The target is a DUF4279 domain-containing protein from Chitinophaga caseinilytica, possibly just one domain of it: MDKVSIALKYSKFSDSIEDISNELVLVPTDSNVKGERYSLKSHDGRIEKQYQYNYWEYRFVIETDVWIQTIANSFVDEVVEPRKEQLKRIASNGQLEFFISAELYGMANPGFHFEKETIALLAYIGAEIDIDLYNFTAKG

The starting binder is a nanobody: QVQLQESGGGLVQAGGSLRLSCVASGRNASKYNMVWFRQAPGKERKFVAAILGDKTRYAESVKGRFTISRDNAKNTVHLQMNSLKPEDTAVYYCHSQSPLELAGYWGKGTQVTVSS

Backbone model:
């Protein structure tokens, strides 16, 4: 089964995470607050860092035989389109991306198709598209 | 399909406590991110608390006073509300978020009224 990740990602904004969540009526699946400290472990000890910007993400990871296009279309229709005015408002104050990632283990390399309505919607909102593909189908 | 039913609302004095429940029927709710929203009269719905797998999140206005929890055996999510204030007066809605049903589901709501 392929592993598909699909998300709205919004970053480098000054409003609070809670304000974004309320604007969109969506609880983020992950978020970072600018200036908050966090620790990373290394083999030599702990490294402390700070988040450099606010980050808000509504992301799903799905293991599926369903075509990635079907999942992407459903996300646009159910998450993005109903919120287009709210997304347009916030996109002017940060960086907004429609994100797709796939780890491909199936027999076929899927194509991607963006209908003109989807392209127009994302352009209206001011969102960018980011696609990461990892092909693992050639296994010996 | 998931159906959500809230219960446990009512009238309480400021400083009091209430425990809300949201029972999910149909699919196993443990696969769902479960969220409480509230809506005061004439206001927009606002986030209150969420349980995302094993993680919890709270609106700033309720942090330290409210606790969300899940009982997977009973397909139920709870919101323990302590130190209630008149500003907590609202209809409280249970909402599910799922990768398989991206629009999610809403309950009908339960009224919470906090008198001063």
């Amino acid at each position: 089964m392929d592993k598909v990740s699909i998300a709205l990602k919004y970053s480098k904004f000054s409003d609070s995470i809670e304000d974004i969540s309320n604007e969109l009526v969506l609880v983020p699946t992950d978020s970072n607050v600018k200036g908050e400290r966090y620790s990373l472990k290394s083999h030599d000890g702990r490294i402390e860092k700070q988040y450099q910007y606010n980050y808000w993400e509504y992301r799903f990871v799905i293991e599926t035989d369903v075509w990635i296009q079907t999942i992407a279309n459903s996300f646009v229709d159910e998450v993005v389109e109903p919120r287009k005015e709210q997304l347009k408002r916030i996109a002017s104050n940060g960086q907004l991306e429609f994100f797709i990632s796939a780890e491909l283990y199936g027999m076929a390399n899927p194509g991607f198709h963006f209908e003109k309505e989807t392209i127009a919607l994302l352009a209206y909102i001011g969102a960018e598209i980011d696609i990461d593909l990892y092909n693992f189908t050639a296994k010996g | 399909q998931v159906q959500l039913q809230e219960s446990g609302g009512g009238l309480v004095q400021a400083g009091g406590s209430l425990r809300l429940s949201c029972v999910a029927s149909g699919r196993n709710a443990s696969k769902y991110n479960m969220v409480w929203f509230r809506q005061a009269p004439g206001k927009e719905r606002k986030f209150v608390a969420a349980i995302l797998g094993d993680k919890t999140r709270y609106a700033e206005s309720v942090k330290g006073r409210f606790t969300i929890s899940r009982d997977n055996a009973k397909n139920t999510v709870h919101l323990q509300m302590n130190s209630l204030k008149p500003e907590d007066t609202a209809v409280y809605y249970c909402h599910s978020q799922s990768p398989l049903e991206l629009a999610g589901y809403w309950g009908k709501g339960t009224q919470v009224t906090v008198s001063s």

The site spans target helices (Glu18, Asn22, Ser74, Phe75, Glu78), strands (Thr29, Asp30, Tyr58 to Val61) and loops (Val25 to Pro28, Arg83). Numbering runs sequentially along each chain, with no antibody scheme. All structures and outcomes here are computed, and none comes from a laboratory measurement.

Each trial makes replacements in the best binder so far, the working design, and is compared with it.

What does Leu52Gln + Ala59Ser + Ser98Glu do? In CDR2, Leu52 rests against target Val27 and Ala59 grazes target Glu18, while Ser98 in CDR3 brushes target Phe60.

Result: Predicted binding is improved, and this becomes the working design. Gln52 hydrogen-bonds to the backbone of target Pro28 and Ser59 to target Glu18, while Glu98 finds no lasting partner. The binder's Gln97 and Leu100 also gain contacts with target Val27 and Ile62, respectively. The new hydrogen bonds plausibly help, though this trial cannot divide the credit.

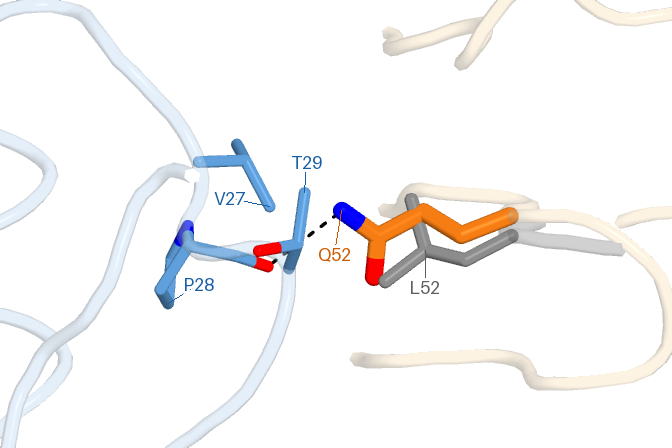
Leu52Gln beside target Val27, Pro28 and Thr29, with the old side chain gray, the new one orange and target residues blue. Here and below, any dashes link polar atoms that lie close in one sampled model; the text counts only contacts that most of the models share.

How does Arg57Gly fare? This CDR2 arginine lies against target Pro28 and hydrogen-bonds to target Ser31.

Result: The variant is predicted to bind far more weakly and is dropped. It can no longer be placed reliably on the target. Glycine removes the long side chain and loosens the backbone, and either change could matter.

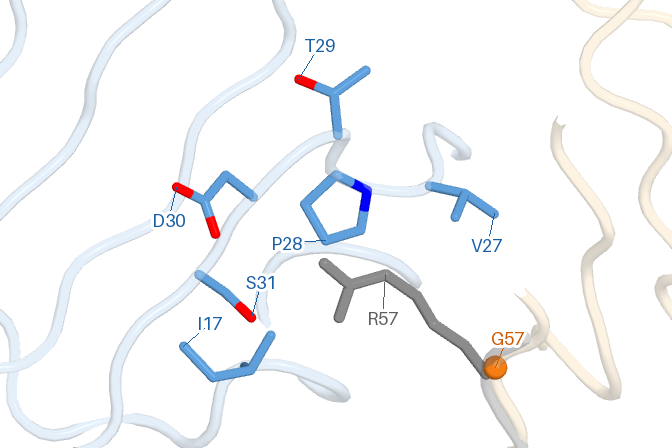
Arg57Gly near target Pro28, Asp30 and Ser31.

What about Arg57Lys + Glu98Pro + Leu102Gln? Arg57 meets target Pro28 and Ser31, Glu98 has no stable contact, and the backbone of Leu102 in CDR3 hydrogen-bonds to target Glu78.

Result: The combination is predicted to be severely damaging, with no dependable binding arrangement, and is discarded. Lysine keeps the charge but lacks arginine's flat hydrogen-bonding group, proline constrains the loop, and glutamine makes a hydrophobic position polar. Any could be responsible.

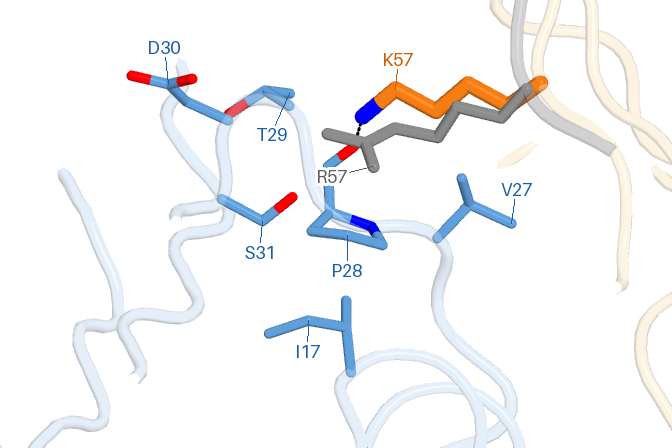
Arg57Lys near target Pro28, Asp30 and Ser31.

What happens with Gly104Glu? This CDR3 glycine makes no persistent contact with the target.

Result: The replacement is predicted to be advantageous and joins the working design. Glu104 forms a salt bridge with target Arg83. An unused position now supplies a complementary charge, which likely explains the gain.

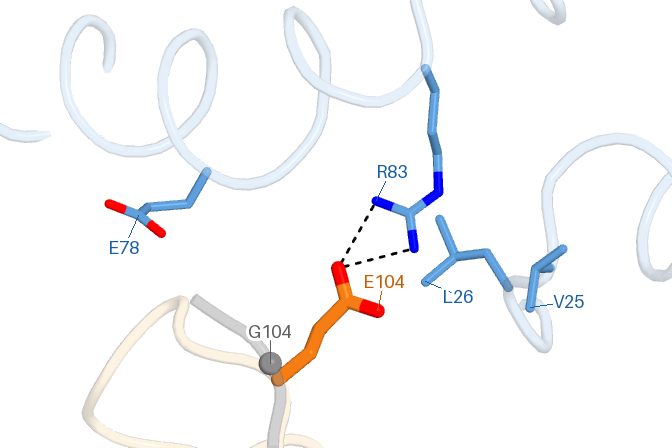
Gly104Glu with target Leu26, Glu78 and Arg83.

How does Gln52Leu, a return to the starting residue, compare? Gln52 hydrogen-bonds to the backbone of target Pro28.

Result: Predicted binding is reduced, so glutamine stays. Leucine regains its contact with target Val27 but cannot make the hydrogen bond, and the binder's Arg57 also loses its bond to target Ser31. Here the polar contacts appear to be worth more than the extra packing.

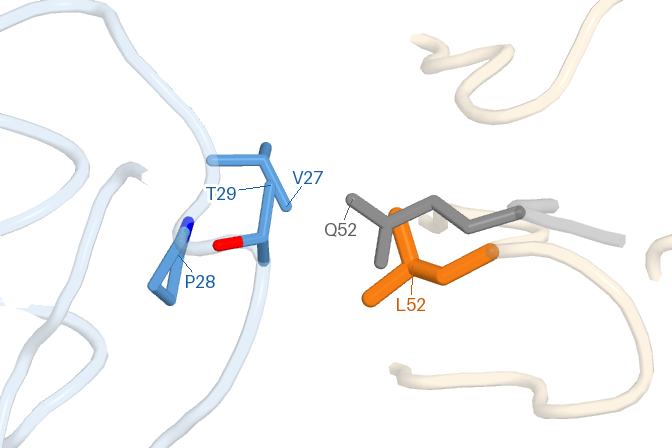
Gln52Leu beside target Val27, Pro28 and Thr29.

What comes of Gln52Leu + Pro99Phe + Ala103Ser? Gln52 bonds to the backbone of target Pro28. In CDR3, Pro99 skims target Phe60 and Ala103 has no steady partner.

Result: This is a much poorer predicted binder and is set aside. Leu52 meets target Val27, Phe99 lies against target Thr29, Tyr58 and Phe60, and Ser103 stays unengaged. The binder's Ser59 loses its bond to target Glu18. The added aromatic contact evidently does not offset the other changes, of which Gln52Leu was already unfavorable alone.

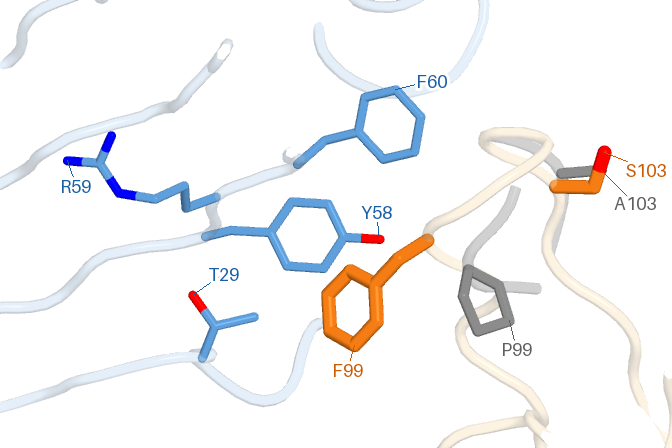
Pro99Phe + Ala103Ser, with target Thr29, Tyr58, Arg59 and Phe60.

Where does Tyr32Asp + Asn33Leu + Glu98Ser lead? Neither the two CDR1 residues nor Glu98 holds a lasting contact with the target.

Result: The variant is predicted to bind more tightly and becomes the working design. Leu33 settles against target Val27 and Thr29, Ser98 grazes target Tyr58, and Asp32 stays uninvolved.

Other contacts rearrange. The binder's Arg57 trades target Ser31 for the backbone of target Pro28, to which Gln52 no longer bonds. The binder's Phe47 gains contact with target Glu18, and its Ala50 leaves target Val27. Leucine covering a hydrophobic patch is a plausible contributor, but it is not tested alone.

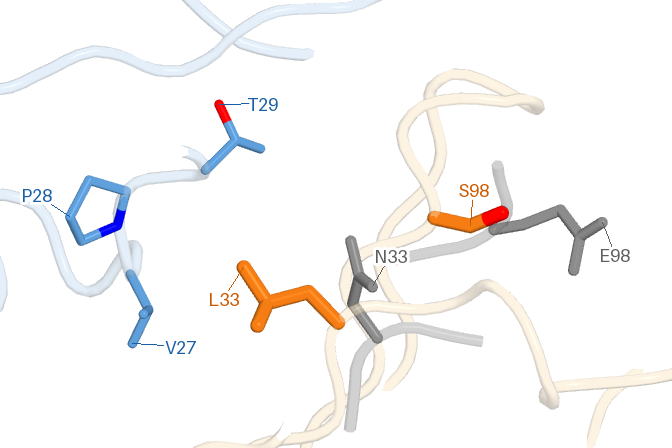
Asn33Leu + Glu98Ser, with target Val27, Pro28 and Thr29.

What does Ser98Glu do by itself? Ser98 has only a glancing contact with target Tyr58.

Result: It is predicted to impair binding, and serine is kept. Glu98 again finds no steady partner, and so small a change in contacts does not explain the loss. The result suggests that serine contributed to the previous gain, and that the first trial improved despite its Glu98.

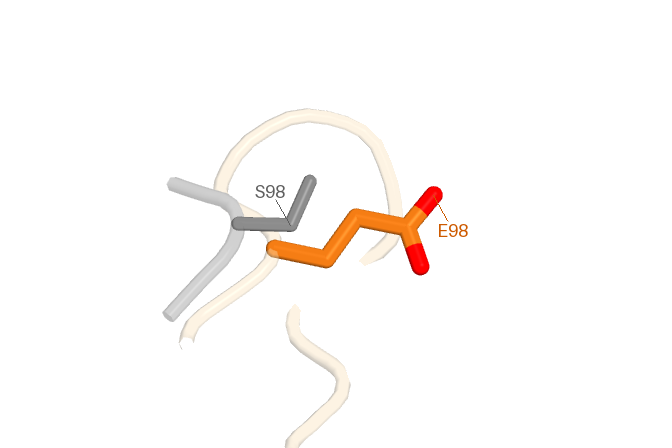
Ser98Glu, with no target residue close enough to be drawn.

How does Lys55Ser + Arg57His + Leu102Arg fare? Lys55 brushes target Asp30, and Arg57 bonds to the backbone of target Pro28. Leu102 nestles among target Phe60, Ser74, Phe75 and Glu78.

Result: Predicted binding is greatly reduced, the binder's placement becomes uncertain, and the variant is dropped. Histidine has less reach than arginine at 57, while arginine at 102 brings a charge to a partly aromatic pocket. Both are reasonable suspects.

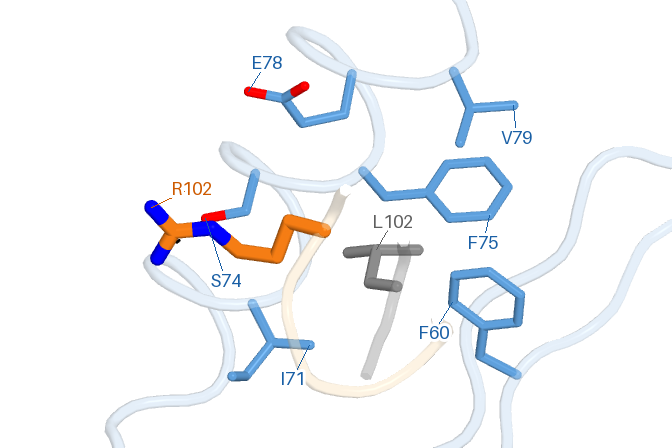
Leu102Arg with target Phe60, Ser74, Phe75 and Glu78.

What about Leu33Arg + Gln97Arg + Glu104Met? Leu33 covers target Val27 and Thr29. Gln97 lies against target Leu26, Val27 and Tyr58 and hydrogen-bonds to the Val27 backbone. Glu104 pairs with target Arg83.

Result: This set is predicted to be highly damaging and is not kept. No trustworthy complex emerges. Two bulky positive residues probably suit the hydrophobic loop poorly, and methionine cannot form the salt bridge.

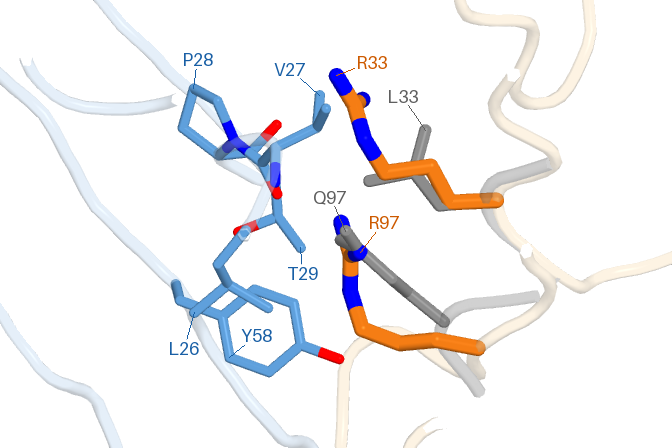
Gln97Arg + Leu33Arg near target Leu26, Val27, Thr29 and Tyr58, with the variant laid onto the earlier design's pose.

What follows from Arg57Val + Leu102Phe + Glu104Asp? The old residues hold, respectively, the target's Pro28 backbone, its pocket at Phe60 and Phe75, and its Arg83.

Result: The variant is a far poorer predicted binder, with no reliable placement, and is discarded. Valine's side chain cannot hydrogen-bond, phenylalanine may crowd the pocket, and aspartate has a shorter reach. With Arg57 also replaced, the two milder changes cannot be judged separately.

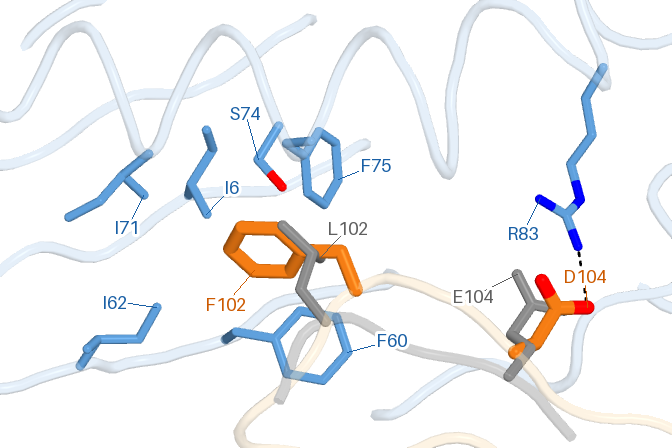
Leu102Phe + Glu104Asp with target Phe60, Ser74, Phe75 and Arg83.

How does Leu33Ile + Gln97Tyr + Leu102Thr compare? Leu33 and Gln97 both contact target Val27, the latter also bonding to its backbone, and Leu102 occupies the pocket at target Phe60 and Phe75.

Result: It is predicted to bind much more weakly, so the working design stands. The binding arrangement is again unresolved. Isoleucine changes the shape at 33, tyrosine lacks glutamine's amide, and threonine may underfill the pocket, but their effects cannot be separated.

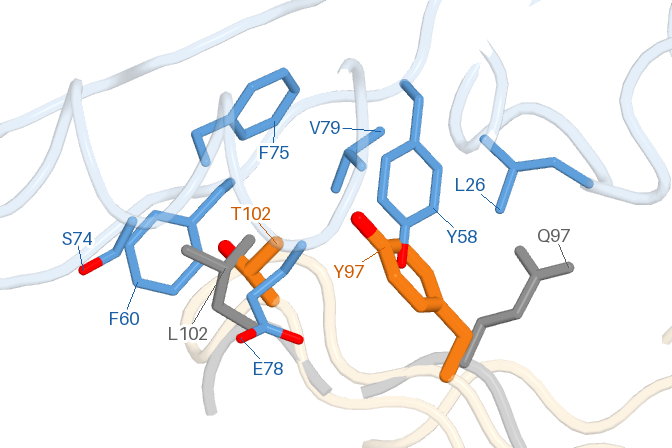
Leu102Thr + Gln97Tyr near target Leu26, Tyr58, Phe60 and Phe75, with the variant laid onto the earlier design's pose.

What does Ser59Ala + Leu102Asp + Glu104Leu do? Ser59 hydrogen-bonds to target Glu18, Leu102 sits by target Phe60, Ser74, Phe75 and Glu78, and Glu104 pairs with target Arg83.

Result: The combination is predicted to impair binding severely and is dropped. Ala59 only grazes target Glu18, and the binder's Phe47 loses contact with it. Asp102 disengages, perhaps repelled by target Glu78. Leu104 finds target Leu26, apparently too little to offset the losses.

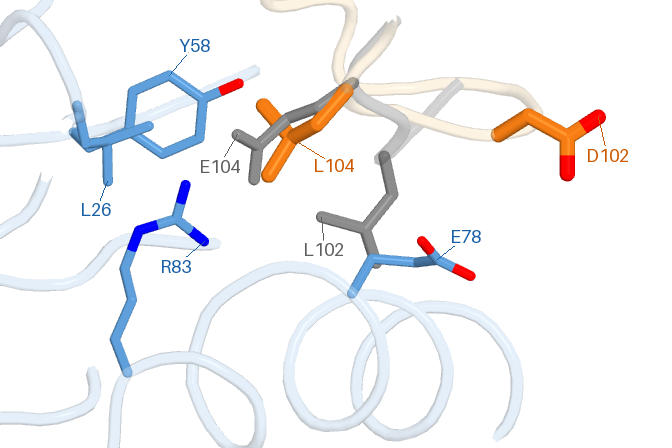
Leu102Asp + Glu104Leu near target Leu26, Tyr58, Glu78 and Arg83, with the old binder laid onto the new pose.

What happens with Pro99Phe alone? Pro99 lightly touches target Thr29, Tyr58, Arg59 and Phe60.

Result: Predicted binding is sharply reduced, and proline stays. The binder no longer has a dependable position on the target. Since proline's contacts are so light, it may matter by shaping CDR3, or the space may favor a compact residue.

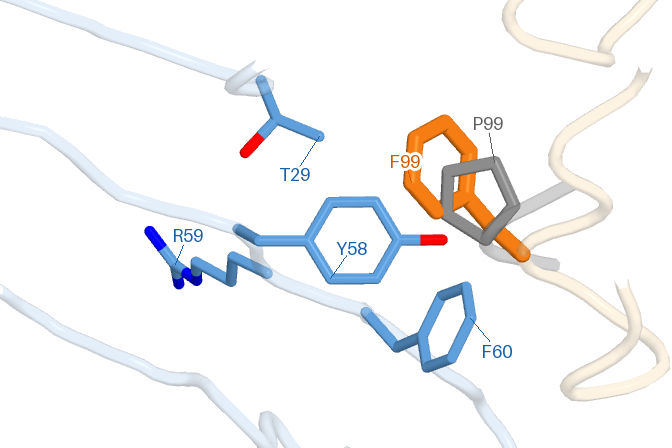
Pro99Phe with target Thr29, Tyr58, Arg59 and Phe60.

Where does Leu100Tyr + Leu102Tyr + Glu104Gln lead? Leu100 skims target Phe60 and Val61, Leu102 fills its pocket on the target, and Glu104 forms the salt bridge to target Arg83.

Result: This is a much poorer predicted binder and is set aside. Tyr100 brushes target Val61 and Ile62. Tyr102 contacts target Phe60, Ser74 and Glu78 but misses Phe75, and Gln104 keeps only a hydrogen bond to target Arg83. A worse pocket fit and the lost charge pair may both contribute.

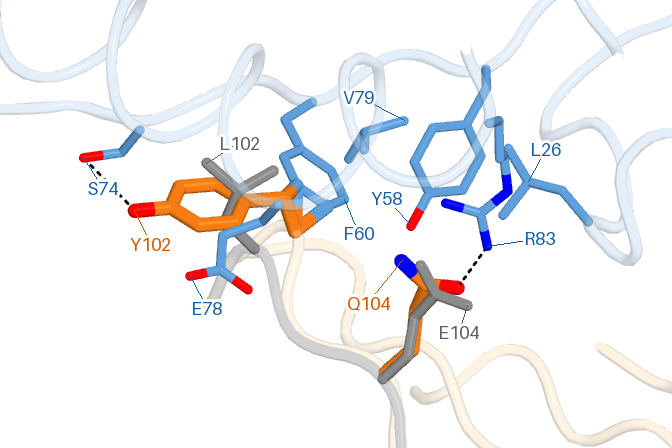
Leu102Tyr + Glu104Gln with target Phe60, Ser74, Glu78 and Arg83.

How does Arg57Gln + His95Leu + Pro99Ile fare? Arg57 bonds to the backbone of target Pro28, His95 grazes target Val25, and Pro99 skims the target's Thr29 and Tyr58 to Phe60.

Result: The variant is predicted to bind more weakly and is not carried forward. Gln57 preserves the backbone bond, Leu95 has no steady contact, and Ile99 presses against target Thr29, Tyr58 and Phe60. The binder's Lys55 gains a bond to the target's Thr29 backbone, but its Lys46 and Phe47 lose packing against target Asn22 and Glu18, respectively. The retained bond may explain why this loss is milder than in other trials replacing Arg57.

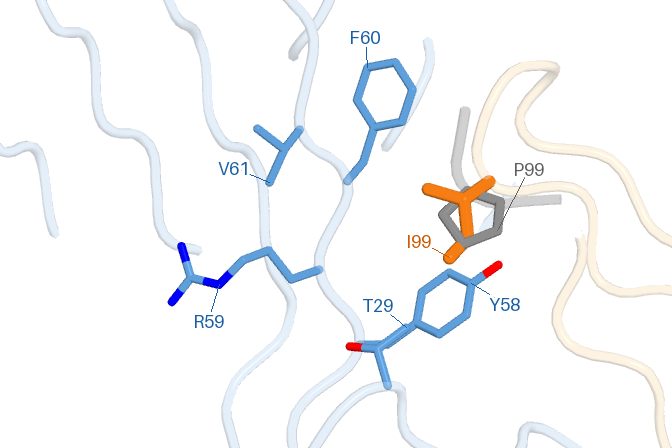
Pro99Ile with target Thr29, Tyr58, Arg59 and Phe60.

What comes of Arg57Tyr + Ser59Ala + Glu104Gly? The old side chains make polar contacts with the target's Pro28 backbone, Glu18 and Arg83, respectively.

Result: The set is predicted to be very damaging and is dropped. Tyr57 and Gly104 have no lasting partners, and Ala59 merely brushes target Glu18. The binder's Phe47 and Gln97 lose contact with target Glu18 and Leu26, respectively. A new backbone bond from Leu102 to target Tyr58 seemingly cannot make up for the missing polar contacts.

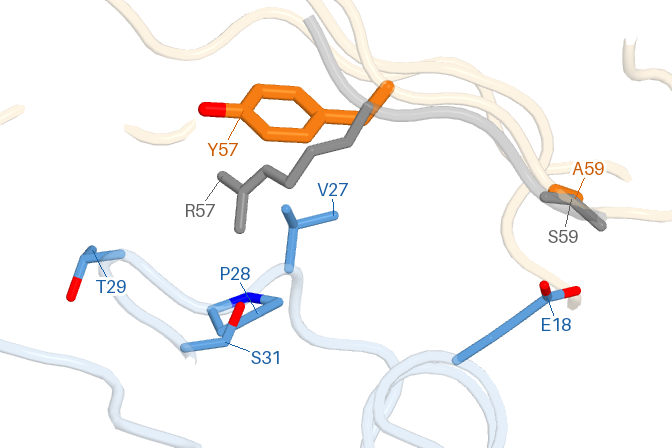
Arg57Tyr + Ser59Ala with target Glu18, Pro28, Thr29 and Ser31.

The best design overall carries Tyr32Asp + Asn33Leu + Leu52Gln + Ala59Ser + Gly104Glu, with position 98 back at its original serine. It is predicted to bind far more tightly than the start, through a confidently modelled interface.

Its sequence is: QVQLQESGGGLVQAGGSLRLSCVASGRNASKDLMVWFRQAPGKERKFVAAIQGDKTRYSESVKGRFTISRDNAKNTVHLQMNSLKPEDTAVYYCHSQSPLELAEYWGKGTQVTVSS

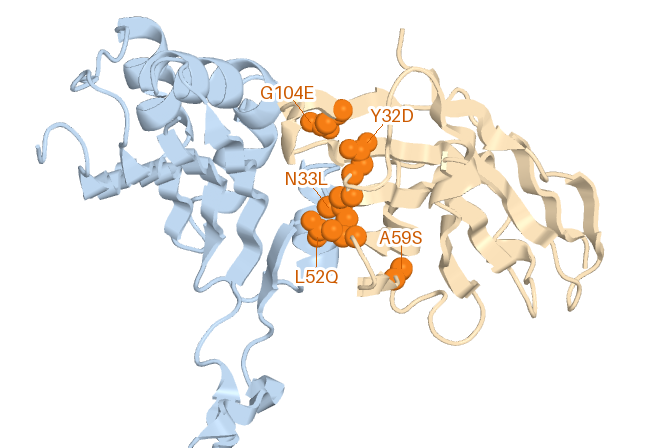
The whole final complex, with the target pale blue, the binder pale orange and the side chains that differ from the start as orange spheres.

The predictions favor a binder that covers the target's Val25 to Val27 loop with hydrophobic side chains, here Leu33, Val35, Phe37, Phe47 and Trp106, while Gln97 bonds to the loop's backbone. They also favor leucine at binder position 102, in the pocket by target Phe60 and Phe75. Every variant replacing it fared much worse, though always alongside other changes.

Around this core, the predictions favor well-placed polar groups on the binder: Arg57 for the target's Pro28 backbone, Ser59 for target Glu18, and Glu104 for target Arg83. The binder's framework adds backbone bonds from Phe47 to target Asn22 and from Glu60 to target Glu18. Glutamine is preferred to leucine at 52, although that comparison was made before its hydrogen bond disappeared.

On the binder, the predictions argue against stripping the side chain from 57, placing an unpaired glutamate at 98, or exchanging Pro99 for a bulky hydrophobic residue. They also caution against charged residues facing the hydrophobic patches, and against giving up the salt bridge to target Arg83.